# Mutating a minibinder against a Dadabacteria response regulator receiver protein

The target is a response regulator receiver protein from unclassified Candidatus Dadabacteria.

Target sequence: MAGTNQYPKIIVVLDDLFFSSKIKEAAKSLDLNLEFTKNTNGLIQKLKSEKPSLIIFDLNSKACNPLESIKEIKSLPDLNNIPILGYLSHIQTDLKDEAVKAGCDLVLPRSKFSKDLKEILTKYLTQKGQYST

Starting binder: MSEYERLKARLRRLAKTDPPAFNFLRLFLLFYPAFEGDPEGRRSLLEQARRVLRRYERREAARAAQ

Predicted starting complex, target first:
């Protein structure tokens, strides 16, 4: 299968190699197509080509410029129906508010996302089956 | 009925015709139970739900004023 319908694809935009390894480990036993990127040049074309079921942003990533990427994704009709989950490392109310204004669908503390990674990903797979057409 | 249940019901109705609300709802249903025992985290999720609904209400009010 050319990556359509067999396993949901999740794209994670971050530049933290330690945390990306943690996410990979949590997803190791799951039937997920998980892709990581830190270079947001060409991100829009990648999203159009791969049509992931979820995009995850490290909102603290300076190299990934997440707020501008989120705004651009949400401005495009063929991409604005993809859920965007963002996480940040502290209670940064200003950054959280900016991410929501940019179109991020949900913002979580990094510690909470990190603690429950495997359970979160497992439940998302179960929920995705309900929305598959 | 709790605020969670009221917001969930409103979001489900909106999500039928509003893709941003549908995207949020899918994540909201996943994470609100996961924040059991974390009242500050749940408060933040409820605030985010209210923001989604308020944005839609502003759009509907603007449309009705035309």
């Amino acid at each position: 299968m050319a990556g359509t319908n067999q396993y949901p694809k999740i794209i994670v935009v971050l530049d933290d190699l330690f945390f990306s390894s943690k996410i990979k480990e949590a997803a190791k036993s799951l039937d997920l197509n998980l892709e990581f990127t830190k270079n947001t040049n060409g991100l829009i074309q990648k999203l159009k080509s791969e049509k992931p079921s979820l995009i995850i942003f490290d909102l603290n990533s300076k190299a990934c410029n997440p707020l501008e990427s989120i705004k651009e994704i949400k401005s495009l009709p063929d991409l604005n129906n993809i859920p965007i989950l963002g996480y940040l490392s502290h209670i940064q109310t200003d950054l959280k508010d900016e991410a929501v204004k940019a179109g991020c669908d949900l913002v979580l503390p990094r510690s909470k996302f990190s603690k429950d990674l495997k359970e979160i990903l497992t439940k998302y797979l179960t929920q995705k089956g309900q929305y598959s057409t | 009925m709790s605020e969670y249940e009221r917001l969930k019901a409103r979001l489900r109705r909106l999500a039928k015709t509003d893709p941003p609300a549908f995207n949020f709802l899918r994540l909201f249903l996943l994470f609100y139970p996961a924040f059991e025992g974390d009242p500050e985290g749940r408060r933040s999720l409820l605030e985010q739900a209210r923001r989604v609904l308020r944005r839609y209400e502003r759009r509907e009010a603007a449309r009705a004023a035309q």

Nothing here is measured: every structure and outcome is a prediction.

## Helix 1

With R12E in place, the target is predicted to be engaged better than by the starting design, so this mutant becomes the parent. Neither Arg12 nor Glu12, on the binder's helix 1, makes steady contact with the target. The contacts don't explain the gain, though overall charge may play a part.

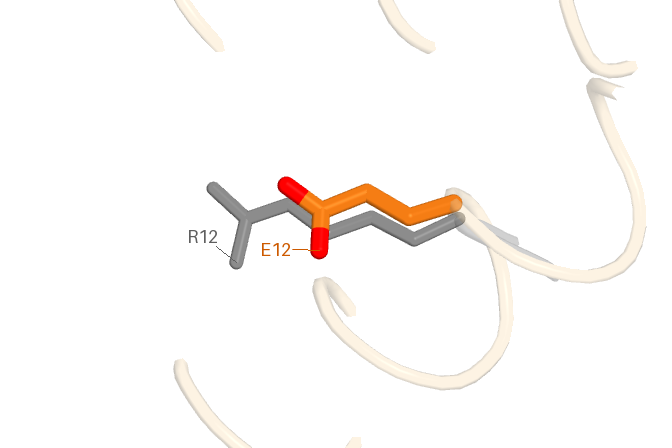
R12E, with the old side chain gray and the new one orange; target residues, blue in the close-ups, are too distant to appear here. In every panel, a dashed line is a polar contact in that particular model; the discussion ignores those that don't recur across predictions.

## Helices 2 and 3 and the connecting loop

Where F24N+D38Q is made, predicted affinity drops sharply. Asn24 on helix 2 hydrogen-bonds to target Asp105, which Phe24 only grazed, but Gln38 in the loop cannot keep the salt bridge from Asp38 to target Lys112. The binder also shifts, and its Asn23 loses hold of target Asn80, Asn81 and Asp105. Either mutation could be responsible.

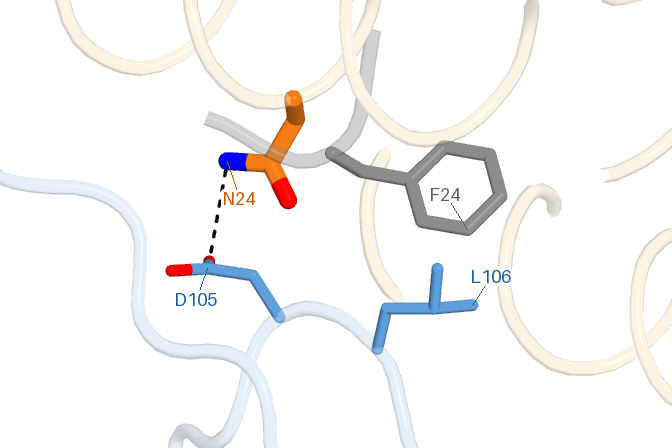
F24N beside target Asp105 and Leu106.

The E40G+L45A mutant has lower predicted affinity than the parent. Both mutations trim helix 3: Gly40 gives up a salt bridge to target Lys112, and Ala45 no longer reaches target Leu106. The binder shifts, plausibly because it has lost both a charge pair and some hydrophobic packing.

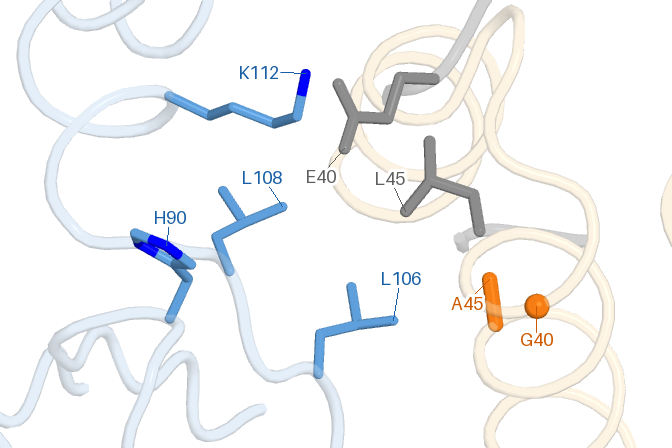
L45A and E40G near target His90, Leu106, Leu108 and Lys112.

In the L30I+S44D mutant, the modelled bond with the target is stronger, and both mutations carry forward. Ile30 on helix 2 keeps the contacts Leu30 had with target Tyr124 and Gln127 but leaves Lys123. On helix 3, Ser44 only brushed target Lys96, whereas Asp44 forms a salt bridge with it. That charge pair is an appealing explanation, but neither mutation is tested alone.

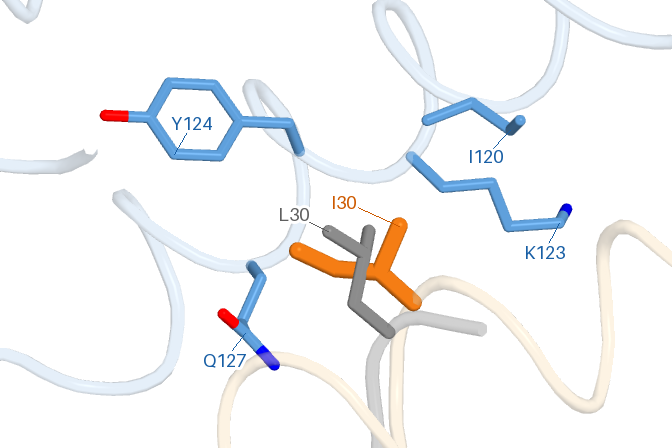
L30I beside target Ile120, Lys123, Tyr124 and Gln127.

Upon R26V+L29T, the complex is predicted to form far less readily. The binder's Arg26 hydrogen-bonded to the backbone of target Asn81 and lay against Pro83, and Val26 does neither. Thr29, like Leu29, is marginal to the interface. Salt bridges from binder Asp38 and Glu40 to target Lys112 also vanish. Both new residues are beta-branched, which may unsettle helix 2.

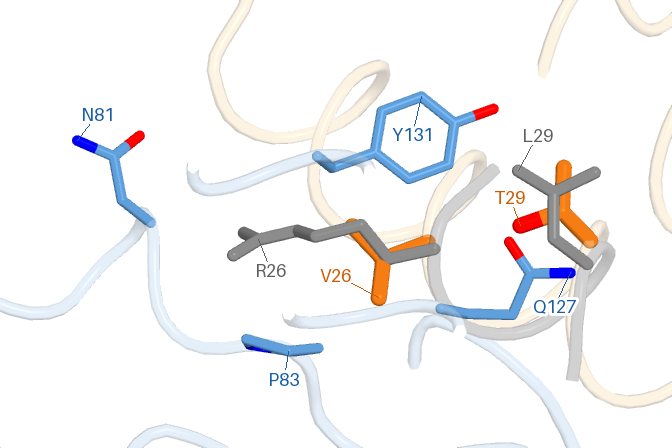
R26V and L29T near target Asn81, Pro83, Gln127 and Tyr131.

Next to the parent, the L29M+A34Q+A49S mutant is predicted to bind better, and it takes over as parent. At the end of helix 2, Ala34 sat against target Ile120, while Gln34 lies along target Lys112 and makes a backbone hydrogen bond to it. Met29 has no steady contact, and Ser49 just grazes target Leu106. The whole binder resettles, moving its Asn23 to target Ser53 and its Phe22 onto target Tyr131, so the gain may come from the new placement as much as from any one side chain.

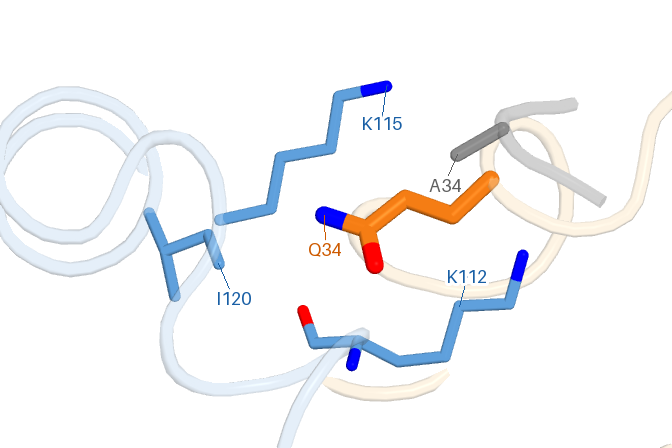
A34Q near target Lys112, Lys115 and Ile120, with the old binder laid onto the new pose.

With P20D+I30M+R51F in place, the target is predicted to be engaged far worse. Asp20 keeps the contact Pro20 had with target Asn81 and adds a salt bridge to target Lys51. However, Met30 holds only Ile120 and Tyr124 on the target, whereas Ile30 had by now regained Lys123 as well. Phe51 loses the light touch of Arg51 on target Val100. Looser packing could be the cost, as could losing proline at the start of helix 2.

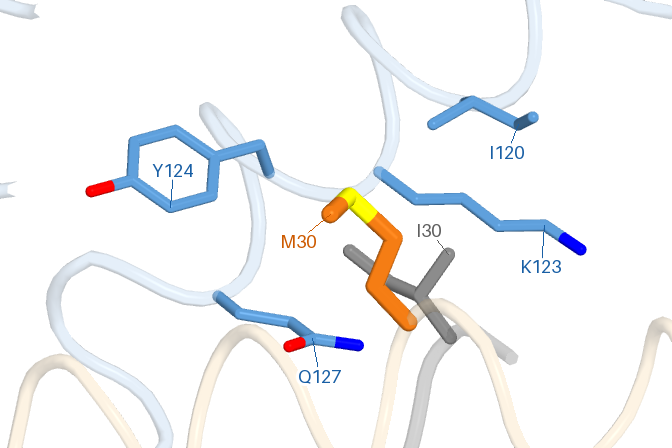
I30M beside target Ile120, Lys123, Tyr124 and Gln127.

Where R26Q+Q34A is made, computed affinity falls steeply. In this parent, Arg26 rests on target Tyr124 and hydrogen-bonds to its backbone, but Gln26 moves off to Gln127 and Tyr131. Ala34 keeps the backbone hydrogen bond to target Lys112 without the side-chain packing, and binder Phe31 loses target Phe113. Helix 2 seems to loosen at both sites.

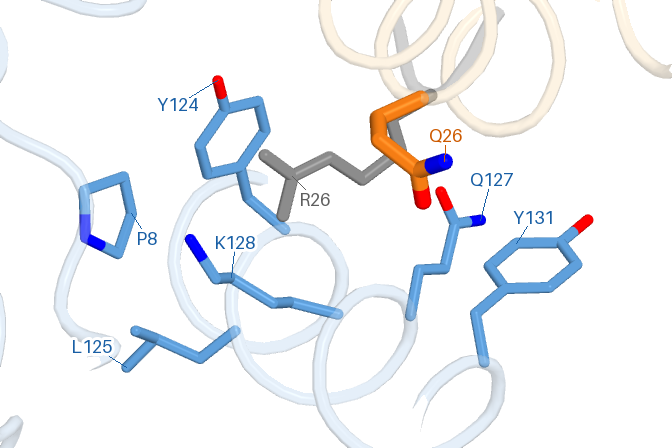
R26Q near target Tyr124, Gln127, Lys128 and Tyr131.

The E12R+N23E+Q48E mutant has much lower predicted affinity than the parent, although its contacts look reasonable. Arg12 brushes target Tyr131. Glu23 stays on target Ser53 and Pro83 and adds a hydrogen bond to Tyr124. Glu48 keeps the hydrogen bond to the backbone of target Val107 and pairs with Lys96, but loses the packing of Gln48 against Leu106 and Val107. Partly burying the new carboxylates may cost more than their bonds repay.

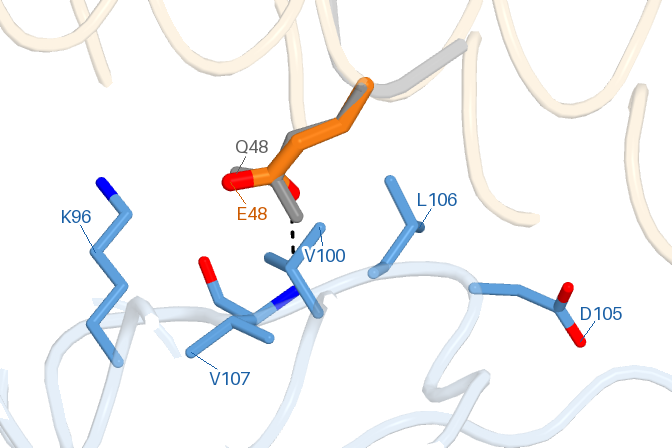
Q48E near target Lys96, Asp105, Leu106 and Val107.

## The far end of helix 3

In the R55Q+R59V mutant, the modelled bond with the target is much weaker than in the parent. Arg55 formed a salt bridge with target Asp105, despite sitting near the like-charged Lys74. Arg59 hydrogen-bonded to target Asn80 and leaned on Asn81. Neither replacement makes steady contact, and binder Tyr56 loses its hydrogen bond to the Asn81 backbone. Long polar side chains appear to tether this end of the helix to the target's loops.

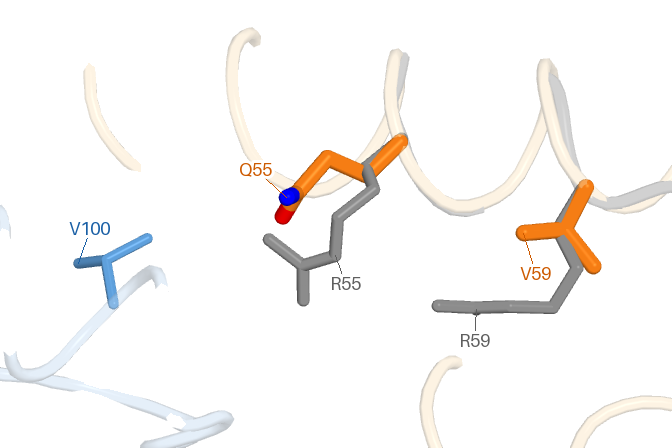
R55Q and R59V with target Val100, the old binder laid onto the new pose.

## Helix 2 along target Tyr124

Upon L27G, the complex is predicted to form much less readily. The binder's Leu27 packed against target Leu54 and Tyr124, whereas Gly27 only skims Leu106 and Tyr124. Binder Phe24 and Phe31 also lose target Pro83 and Leu85, respectively. This lone mutation shows that the position matters, probably because glycine both leaves a hydrophobic cavity and makes the helix more flexible.

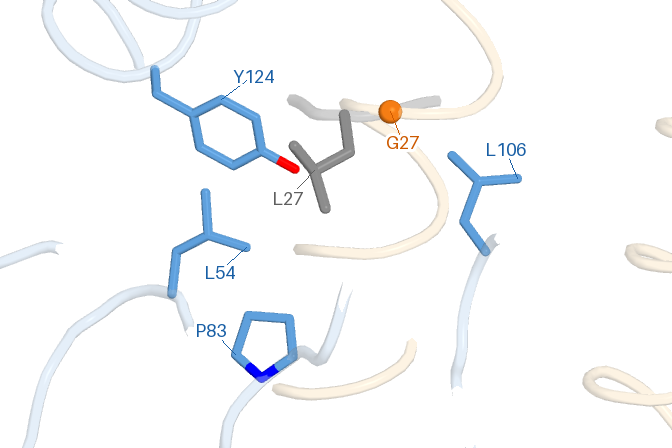
L27G among target Leu54, Pro83, Leu106 and Tyr124.

Next to the parent, the R26M+Q34K mutant is predicted to bind better, and both mutations are kept. Met26 gives up the hydrogen bond from Arg26 to the backbone of target Tyr124, but packs against that residue and Gln127. Lys34 retains the backbone hydrogen bond to target Lys112, lies against Ile120 and forms salt bridges with Asp116 and Glu119. Lysine suits such a spot, with a hydrocarbon stem for the isoleucine and a positive tip for the acids.

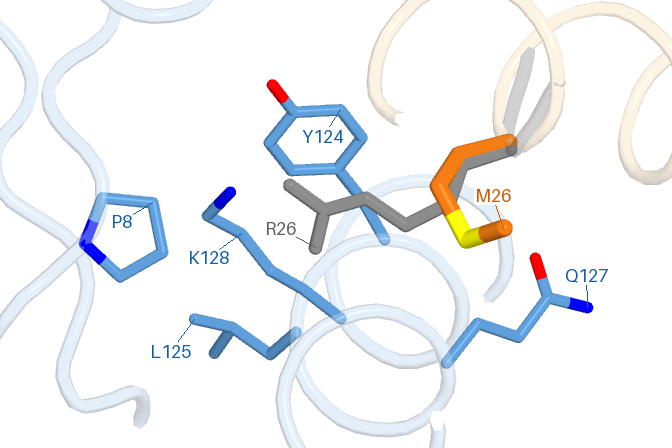
R26M near target Tyr124, Leu125, Gln127 and Lys128.

With M26A in place, the target is predicted to be engaged about as well as by the parent, which keeps Met26. Ala26 still touches target Tyr124 and Gln127, and binder Phe22 picks up Gln127 too. Methionine's length therefore seems dispensable, which points indirectly to Lys34 as the source of the previous gain.

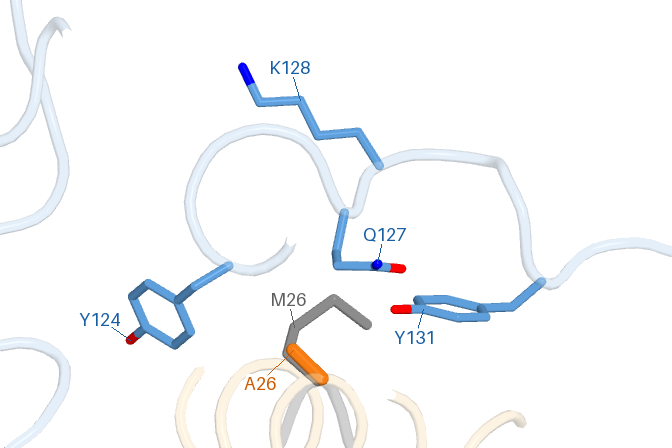
M26A near target Tyr124, Gln127, Lys128 and Tyr131.

Where M26D is made, predicted affinity plunges. Asp26 forms a salt bridge with target Lys128 but abandons Tyr124 and Gln127, and binder Phe24, Lys34 and Gln48 each lose some packing. Since alanine is tolerated, small size is unlikely to be the problem. More likely, a short charged side chain sits poorly against the tyrosine, and aspartate is also a weak helix former.

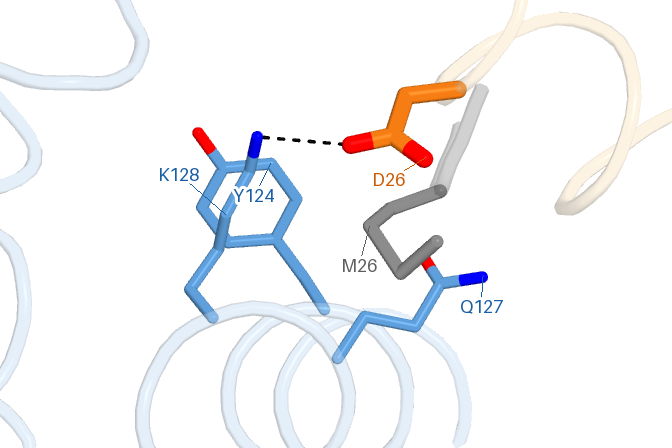
M26D near target Tyr124, Gln127 and Lys128.

The P20G+N23S+V52T mutant has predicted affinity similar to the parent's and is not carried forward. Gly20 mostly lets go of target Asn81. Ser23 reproduces the hydrogen bonds of Asn23 to the backbone of target Ser53 and to Lys128. On helix 3, Thr52 stays against target Asp105, as Val52 did, and adds a hydrogen bond to its backbone. Small gains and losses may be cancelling.

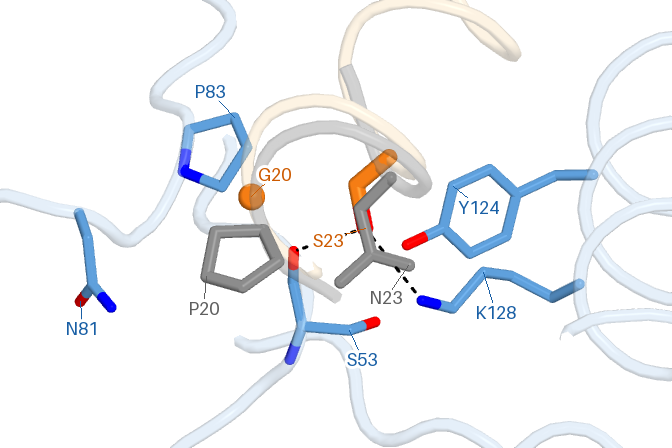
N23S and P20G near target Ser53, Asn81, Pro83 and Lys128.

In the E12R+M26R mutant, the modelled bond with the target is about as strong as in the parent, which stays. Arg12 hydrogen-bonds to the backbone of target Tyr131, which Glu12 only brushed. Arg26 keeps the packing on target Tyr124 and Gln127 and regains the hydrogen bond to the Tyr124 backbone. Unlike aspartate, arginine can presumably pack with its stem while holding its charge clear. The early benefit of Glu12 is not evident in this combination.

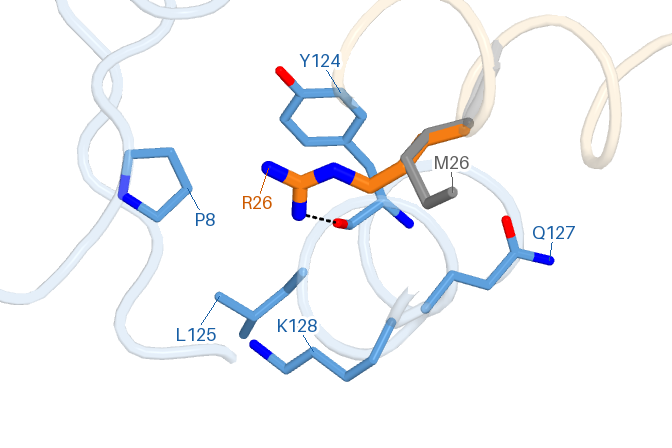
M26R near target Tyr124, Leu125, Gln127 and Lys128.

## The whole interface

The best design is the R26M+Q34K mutant, which differs from the start by R12E+R26M+L29M+L30I+A34K+S44D+A49S. It is predicted to bind far better than the starting design, and its interface is modelled with confidence.

Final binder: MSEYERLKARLERLAKTDPPAFNFLMLFMIFYPKFEGDPEGRRDLLEQSRRVLRRYERREAARAAQ

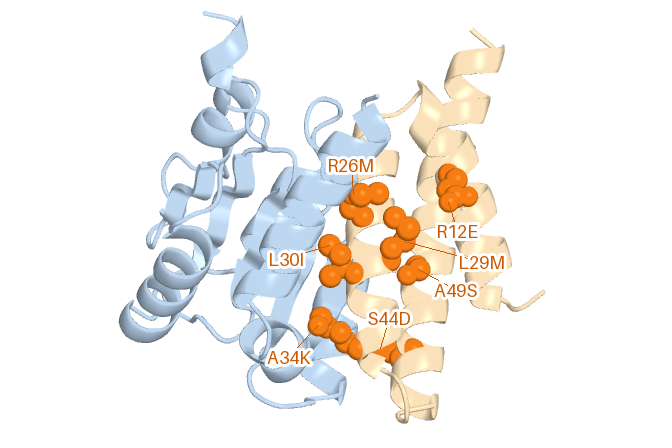
The final complex, with the target pale blue, the binder pale orange and the side chains that differ from the start as orange spheres.

The predictions favor a hydrophobic face on helix 2, with binder Leu27, Ile30, Phe31 and Phe35 covering target Leu54, Leu85, Leu108, Phe113, Ile120 and Tyr124. Of these, only Leu27 is tested alone. Around that core, they favor Lys34 reaching target Asp116 and Glu119, and a neutral hydrogen-bonding residue at binder position 23, such as Asn or Ser. Position 26 accepts Met, Ala or Arg, each resting on target Tyr124.

On helix 3, they favor Asp44 facing target Lys96, Leu45 and Gln48 against target Leu106, and Arg55 and Arg59 reaching target Asp105 and Asn81. This evidence comes from combined mutations, so individual credit is uncertain.

The clearest things to avoid are Gly27 and Asp26. The predictions also disfavor the combinations that put Val or Gln at 26, or that shorten the contacting side chains of helix 3. A new salt bridge is not enough to justify a mutation: mutants with Asp20, Asp26 or Glu48 each gain such a pairing, lose packing and are predicted to bind far worse.